Designing a nanobody against a bacterial carrier domain

The target is a carrier domain-containing protein from unclassified Acidobacteriota: MKHITADEAKRFVVAQLAHPIAAKGLIPENLPDNFDLLTEGIIDSLGFVDLVMALERYFDIKVDFGGLDPESLTVLGPISQYIAEKSRVASSRST

The starting nanobody, numbered sequentially along the chain, is: DVQLVESGGGLVQPGGSLRLSCAASESIFSGNVMAWYRQGPGEQRELVAVIDVDGGTRYADSVKGRFTISRDNAKNMVYLLMSNLRPEDTAVYYCNRFLGGPWGQGTQVTVSS

The two are predicted to dock like this:
Amino acid sequence: MKHITADEAKRFVVAQLAHPIAAKGLIPENLPDNFDLLTEGIIDSLGFVDLVMALERYFDIKVDFGGLDPESLTVLGPISQYIAEKSRVASSRST
Amino acid sequence: DVQLVESGGGLVQPGGSLRLSCAASESIFSGNVMAWYRQGPGEQRELVAVIDVDGGTRYADSVKGRFTISRDNAKNMVYLLMSNLRPEDTAVYYCNRFLGGPWGQGTQVTVSS
């Protein structure tokens, strides 16, 4: 099982969105943690669904929509930290 | 005017089918990606399917090929046709716009022999 850091998760998210980030004239490596992918126009709502599903598949996690603040899920820092936390929980085998 | 009403749940045998309905206010429905979610006993609420305004869809891997989401924009309705149901599909099913606010009460689906 892969344990990943928030920085690793952030790099994956930014890499998934490199083209629209560049199209806005932004440098992916310079995006602050408070950057909101949806309100800054990097992705639309369906694009965010695709991102969530890509994250679930790549990191082998399930996003808990009942326990999550939806406003934080579109923000680069918070989503990266969420993915990192879920990756640690997903590897809870006793052996 | 916040209104989400899920319906159509029930008890069904494995292999059976159900059609869920969601009536949403225009403010929730119009112009938005709509989604179905589910939460099993002691489980997290997970995404099941989404549909955009133009009819584009996405499905969780666990339901692909068995579930079909659809929408009726004239009636502000979203549907989930569930086929070949399995015991692991047992859950409360919720409808909302994707990343929406407060939840409805949901509709219970129980798949049991």
């Amino acid at each position: 099982m892969k344990h990943i850091t928030a920085d690793e998760a952030k790099r994956f998210v930014v890499a998934q969105l490199a083209h629209p980030i560049a199209a806005k004239g932004l440098i992916p490596e310079n995006l602050p943690d408070n950057f909101d992918l949806l309100t800054e126009g990097i992705i639309d709502s369906l694009g965010f669904v695709d991102l969530v599903m890509a994250l679930e598949r790549y990191f082998d996690i399930k996003v808990d929509f009942g326990g999550l603040d939806p406003e934080s899920l579109t923000v680069l820092g918070p989503i990266s930290q969420y993915i990192a936390e879920k990756s640690r929980v997903a590897s809870s085998r006793s052996t | 005017d916040v209104q989400l009403v899920e319906s159509g749940g029930g008890l069904v045998q494995p292999g059976g089918s159900l059609r869920l309905s969601c009536a949403a206010s225009e403010s929730i429905f119009s112009g938005n990606v709509m989604a179905w979610y589910r939460q099993g006993p002691g489980e997290q609420r997970e995404l099941v399917a989404v549909i955009d305004v133009d009819g584009g869809t996405r499905y969780a891997d666990s339901v692909k090929g068995r579930f079909t989401i659809s929408r009726d924009n004239a009636k502000n309705m979203v549907y989930l046709l569930m086929s070949n149901l399995r015991p692991e599909d047992t859950a409360v099913y919720y409808c909302n716009r994707f990343l929406g606010g407060p939840w409805g009460q949901g509709t219970q689906v129980t798949v049991s022999s």

All structures and binding outcomes here are computer predictions, not measurements.

The first design carries Val50Met, which seems to hurt predicted binding badly. Val50, in the binder's CDR2, rests against the target's Val49 in the starting nanobody. With methionine there, the complex can no longer be placed reliably. Both side chains are hydrophobic, so the likely problem is shape: methionine is longer and may not fit. The starting sequence remains the template, the best design so far, on which the next is built.

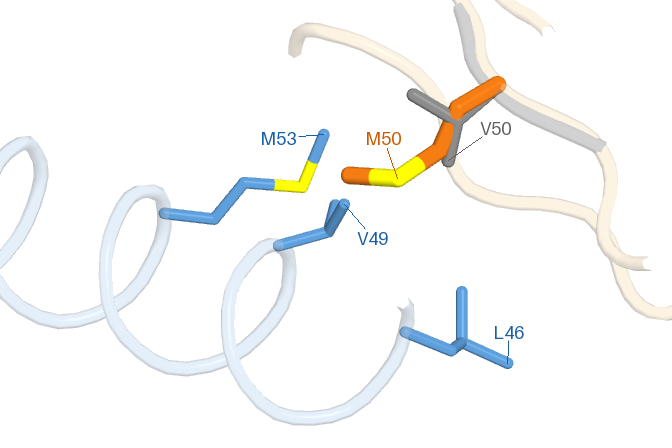
Val50Met overlaid on the earlier pose near target Leu46, Val49 and Met53, with the old side chain gray, the new one orange and the target's residues blue. Only one of the repeated predictions is pictured each time, with dashes for its possible hydrogen bonds; the text goes by what most predictions agree on, which may be fewer bonds.

When it comes to Val33Thr/Phe98Tyr, predicted binding gets better. In CDR1, Val33 simply lies against the target's Ser45, whereas threonine, similar in shape but bearing a hydroxyl, forms a hydrogen bond with it. In CDR3, Tyr98 keeps the contacts that phenylalanine makes with the target's Phe48, Val49 and Phe65. The hydrogen bond is a plausible source of the gain, but the mutations arrive together, so neither can take the credit. This design becomes the template.

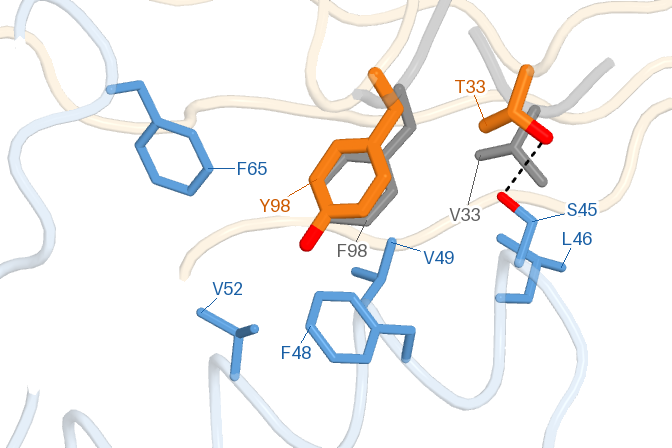
Val33Thr/Phe98Tyr with target Ser45, Phe48, Val49 and Phe65.

Gly56Asn, in CDR2, has an essentially neutral influence on predicted binding. Glycine only grazes the target's Leu46, and asparagine does the same. The position appears to have room for a side chain, but this one finds little to do. The template keeps Gly56.

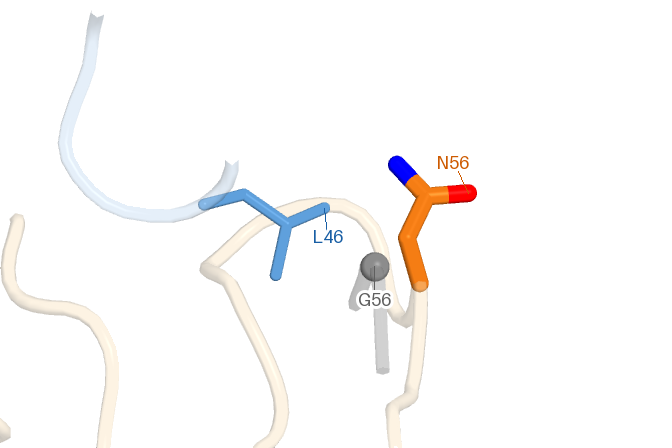
Gly56Asn beside target Leu46.

Given Val50Phe/Arg58His, predicted binding drops sharply, and no dependable pose emerges. In the template, Arg58 of CDR2 lies along the target's Leu46, Val49 and Asp50 and forms a salt bridge with that aspartate. Histidine is shorter and mostly uncharged, so it is a poor substitute. Phenylalanine, meanwhile, puts a large ring where the binder's valine meets the target's Val49. Either mutation could be responsible, and both are discarded.

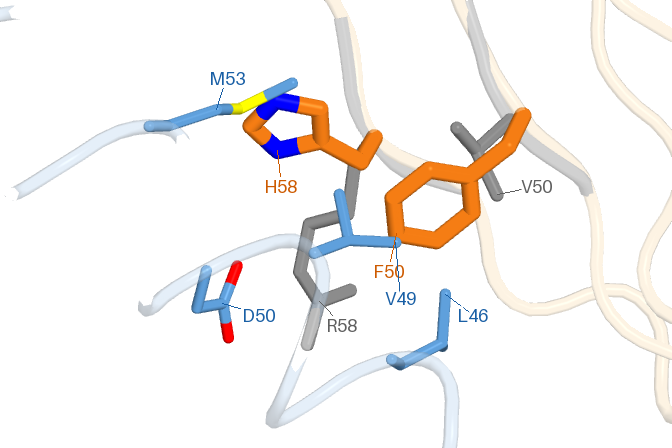
Val50Phe/Arg58His overlaid on the earlier pose near target Leu46, Val49, Asp50 and Met53.

Swapping in Gly100Tyr is expected to leave the nanobody a weaker binder. Gly100, in CDR3, just brushes the target's Pro70, and the tyrosine makes only a glancing contact with Glu71 instead. These contacts do not explain the loss. Perhaps the loop needs the backbone freedom of glycine, which stays in the template.

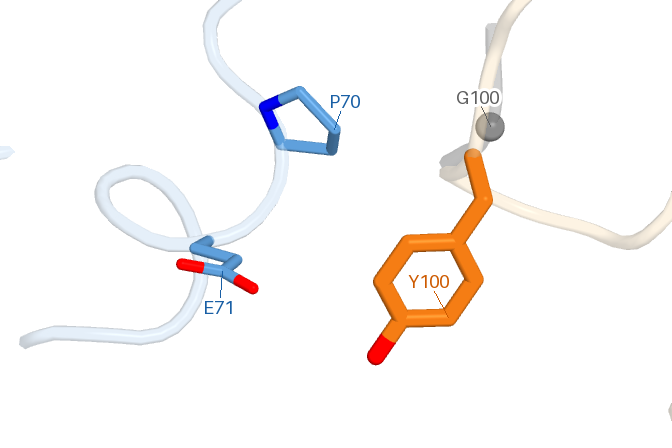
Gly100Tyr near target Pro70 and Glu71.

With Val50Leu/Asp52Ala in place, the target is predicted to be engaged far worse than by the template. The binder's Val50 and Asp52 normally touch the target's Val49 and Leu46, respectively, but this variant's position is uncertain. Leucine is a little larger than valine and branches farther from the backbone, while alanine removes most of the side chain that meets Leu46. Their effects cannot be separated, and neither is kept.

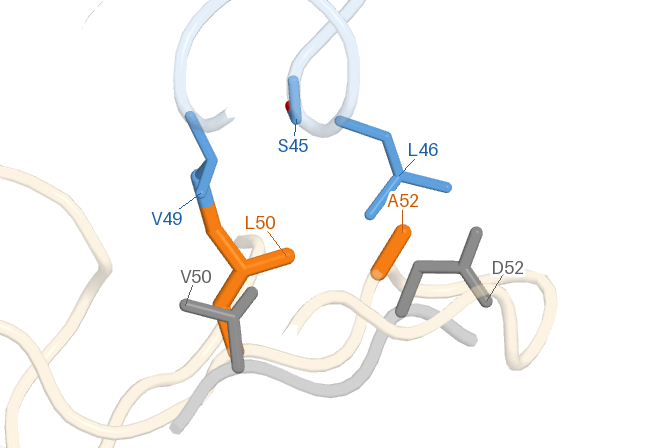
Val50Leu/Asp52Ala near target Ser45, Leu46 and Val49.

The Val50Arg/Arg58Gln change seems to do severe harm, leaving no trustworthy model of the complex. Moving an arginine within CDR2 preserves the binder's net charge, but location matters. At position 50 it presumably faces the target's hydrophobic Val49, while neutral glutamine at 58 cannot form the salt bridge to the target's Asp50. The template is unchanged.

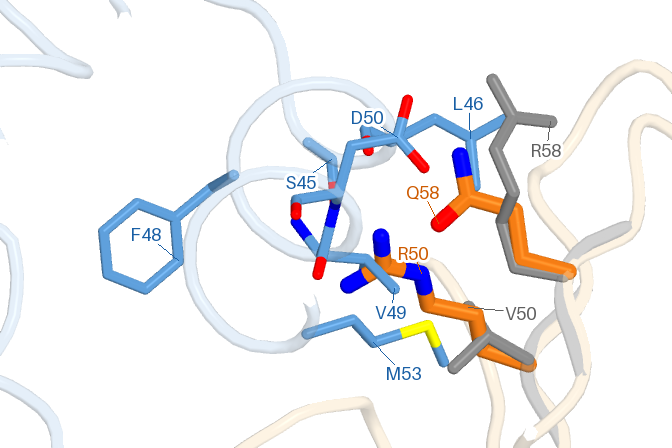
Val50Arg/Arg58Gln overlaid on the earlier pose near target Leu46, Val49, Asp50 and Met53.

As for Val50His, predicted binding gets much worse, and the binder has no well-defined placement. This single mutation puts a polar ring where valine meets the target's Val49. Methionine, histidine and the paired substitutions at this position differ in polarity, but all are larger than valine, which suggests that space is tight. Val50 stays.

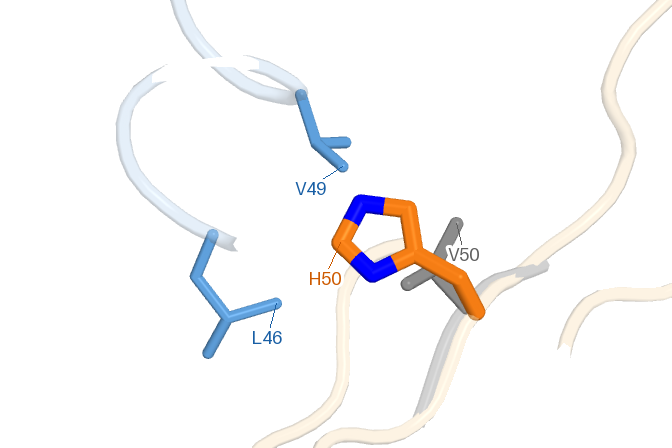
Val50His overlaid on the earlier pose near target Leu46 and Val49.

Thr33Tyr/Asp52Lys strongly disfavors binding in the prediction. The template's Thr33 hydrogen-bonds to the target's Ser45, and its Asp52 sits against the neighboring Leu46. Tyrosine has a hydroxyl too, but holds it much farther out, while lysine adds length and reverses the charge. Crowding at this part of the target is a reasonable guess, though the pose is too uncertain to confirm it. Both mutations are dropped.

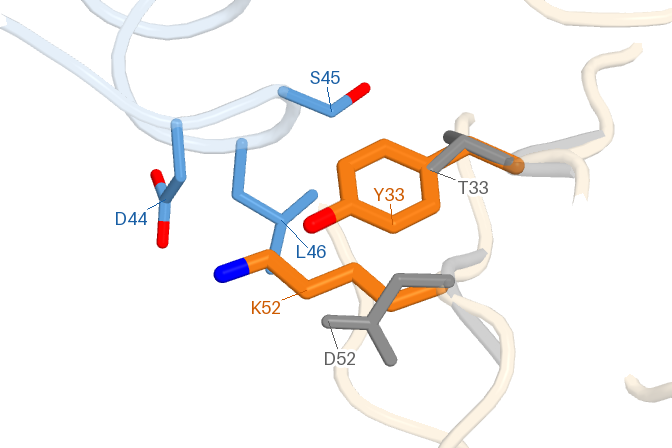
Thr33Tyr/Asp52Lys overlaid on the earlier pose near target Asp44, Ser45 and Leu46.

Given Gly101Arg, predicted binding rises. Gly101, in CDR3, has no consistent contact with the target. Arginine reaches across to hydrogen-bond with the backbone of the target's Phe65 and Leu68, and it also lies against Pro70. Its guanidinium group is a good donor for backbone carbonyls, so it can grip a loop without an acidic partner. The binder's Thr33 loses its hydrogen bond to Ser45, but the new contacts apparently outweigh that. Arg101 joins the template.

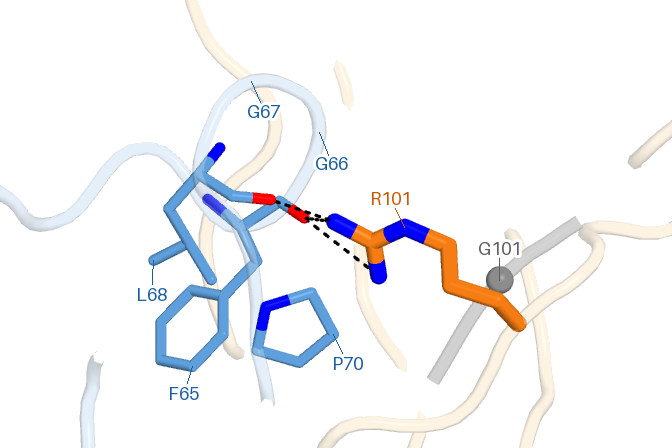
Gly101Arg with target Phe65, Gly67, Leu68 and Pro70.

Swapping in Thr33Val/Tyr98Arg is predicted to make a far weaker binder, with no reliable pose. Thr33 now simply rests against the target's Ser45, as valine does in the starting nanobody, so that reversal is the less likely cause. Suspicion falls on Arg98, which brings a charge to where tyrosine meets the target's hydrophobic Phe48, Val49 and Phe65. The template keeps Thr33 and Tyr98.

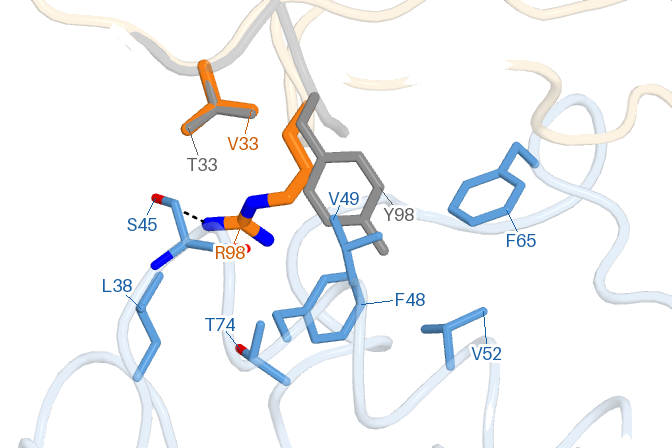
Thr33Val/Tyr98Arg near target Ser45, Phe48, Val49 and Phe65.

With Val50Phe/Tyr98Ser in place, the modelled engagement is much poorer than the template's, and the binder's location is unresolved. Both original residues touch the target's Val49, and Tyr98 also covers Phe48 and Phe65. Phenylalanine may overfill one site while small, polar serine leaves the other underfilled. Either could be enough, so neither is carried forward.

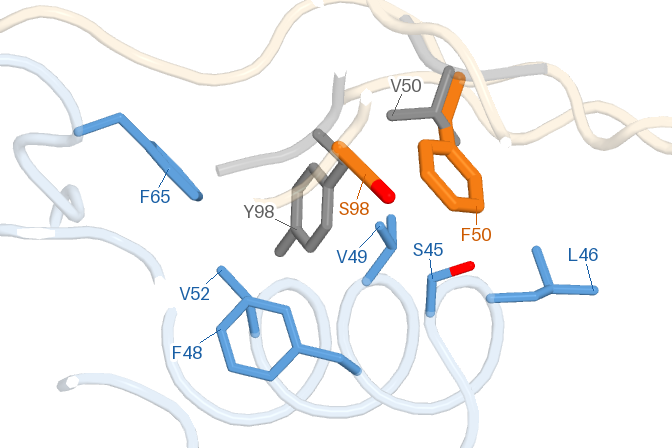
Val50Phe/Tyr98Ser near target Phe48, Val49 and Phe65.

The Arg58Tyr/Leu99Ala change seems to hurt greatly, and the prediction does not settle on a complex. Tyrosine cannot reproduce arginine's salt bridge to the target's Asp50. In CDR3, Leu99 nestles against the target's Phe48, Phe65 and Pro70, and alanine is probably too short to reach them all. The design may thus lose both a charge pair and a hydrophobic anchor, and it is set aside.

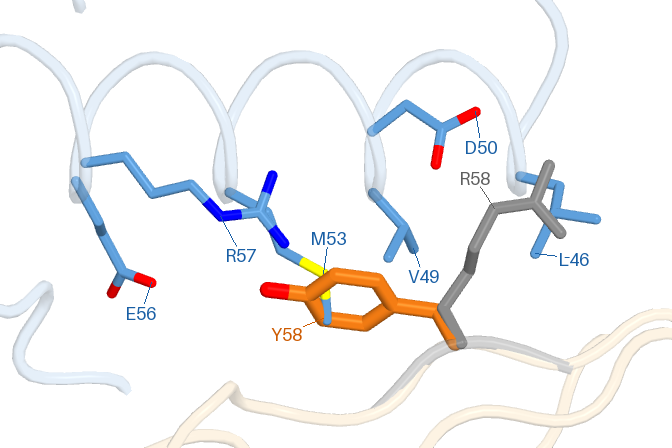
Arg58Tyr, one mutation of the pair, overlaid on the earlier pose near target Leu46, Val49, Asp50 and Met53.

When it comes to Leu99Lys, predicted binding gets far worse. Lysine gives up leucine's contacts with the target's Phe48, Phe65 and Pro70 and lies against Glu71 instead. The binder's Arg101 also loses its hydrogen bond to the Phe65 backbone and its contact with Pro70. This single mutation suggests that a hydrophobic side chain at 99 both covers the nonpolar patch and helps position the rest of CDR3. Leu99 stays.

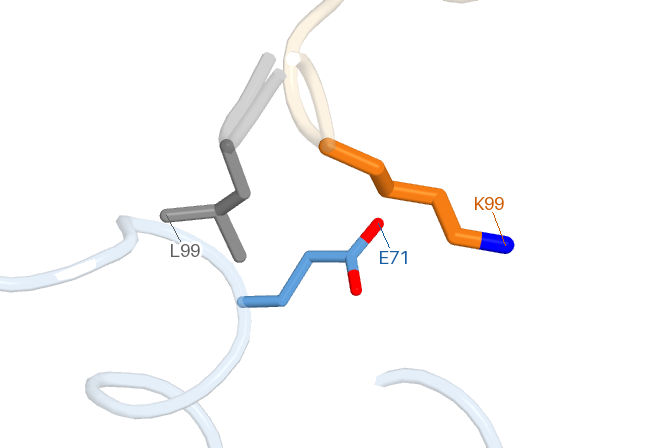
Leu99Lys near target Glu71, with the old binder overlaid on the new pose.

Gly56Asn/Tyr98Leu favors binding in the prediction. Asn56 now rests against the target's Leu46, which glycine only skims. Leu98 keeps tyrosine's contact with Val49, gives up Phe48 and Phe65, and picks up Ser45, while the binder's Thr33 regains its hydrogen bond to that serine. A smaller hydrophobic residue at 98 may let the loops settle more snugly. Gly56Asn alone is neutral on an earlier template, which points toward Leu98, but the two may cooperate here. Both enter the template.

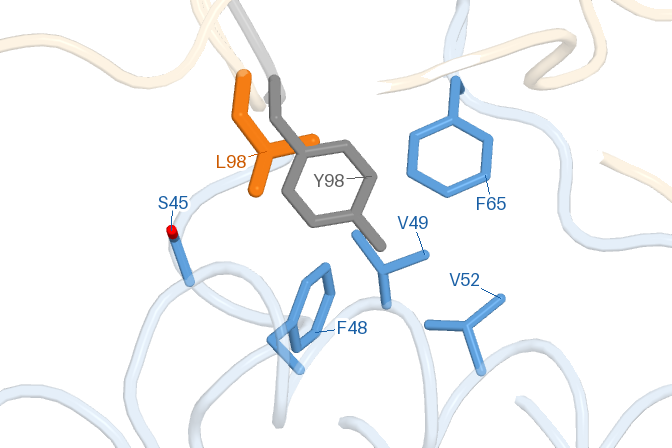
Tyr98Leu, one mutation of the pair, with target Ser45, Phe48, Val49 and Phe65.

Given Asp52Asn, predicted binding stays about level. Asparagine is nearly the same size as aspartate and preserves the contact with the target's Leu46, although the binder's Asn56 loses its own contact with that leucine. The negative charge at 52 therefore appears dispensable, and size may matter more. With no clear gain, the template keeps Asp52.

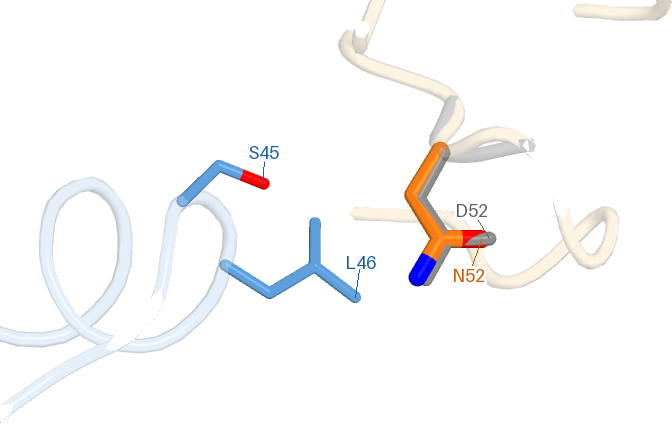
Asp52Asn beside target Ser45 and Leu46.

Swapping in Asp52Arg/Arg58Tyr is expected to leave a much weaker binder, whose pose cannot be established. Arginine puts a long, positive side chain where a short one meets the target's Leu46, and tyrosine removes the charge that pairs with the target's Asp50. Both are plausible liabilities, but their shares are unknown. The template stands.

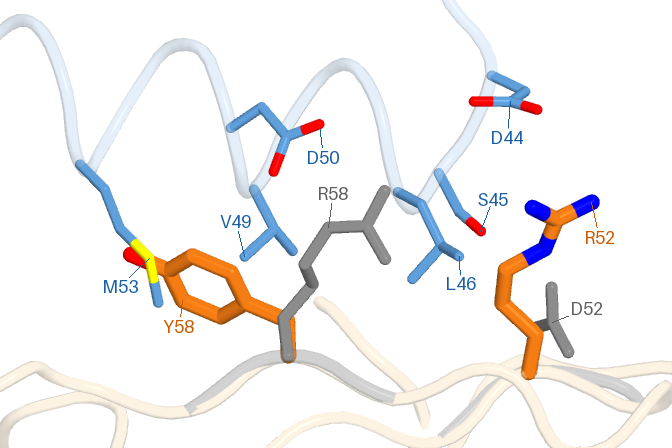
Asp52Arg/Arg58Tyr overlaid on the earlier pose near target Asp44, Leu46, Val49 and Asp50.

The best design overall is Val33Thr/Gly56Asn/Phe98Leu/Gly101Arg relative to the start. It is predicted to bind far better than the starting nanobody, and its interface is modelled with confidence.

Its sequence is: DVQLVESGGGLVQPGGSLRLSCAASESIFSGNTMAWYRQGPGEQRELVAVIDVDGNTRYADSVKGRFTISRDNAKNMVYLLMSNLRPEDTAVYYCNRLLGRPWGQGTQVTVSS

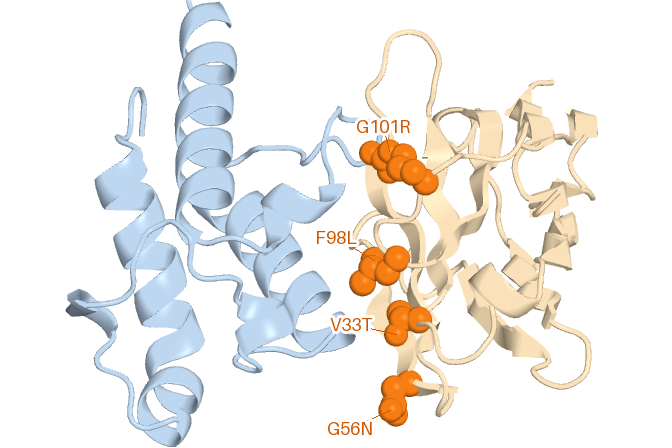
The whole final complex, with the target pale blue, the binder pale orange and the side chains that differ from the start as orange spheres.

The predictions favor a binder that covers the target's hydrophobic Phe48, Val49, Phe65 and Pro70 with nonpolar side chains of modest size. The binder's Val50 and Leu98 meet Val49, and its Leu99 meets the other three. Position 98 also accepts an aromatic ring, though the best design uses leucine.

Around this core, the predictions favor well-placed polar groups. The binder's Thr33 hydrogen-bonds to Ser45, and a short aspartate or asparagine at 52 lies beside Leu46, as does Asn56. Arg101 reaches the target's loop backbone, at Phe65 and Gly67 in the final model. Arg58 pairs with the target's Asp50, and every design that replaces it fares badly, though always with a second mutation.

The nanobody's framework contributes too, although no mutation tests it. Its Tyr37 and Leu47 contact the target's Phe65, Arg45 makes backbone hydrogen bonds with the target's Asp64 and Phe65, and Gln44 hydrogen-bonds to Lys86. The binder's Glu46 and Asp61 form salt bridges with the target's Lys62 and Arg57, respectively.

The predictions argue against anything larger than valine at binder position 50, lysine at 99 and tyrosine at 100. Less certainly, because the evidence comes from paired mutations, they also disfavor a bulky residue at 33, a long basic one at 52, a charged or small polar one at 98, and the loss of Arg58.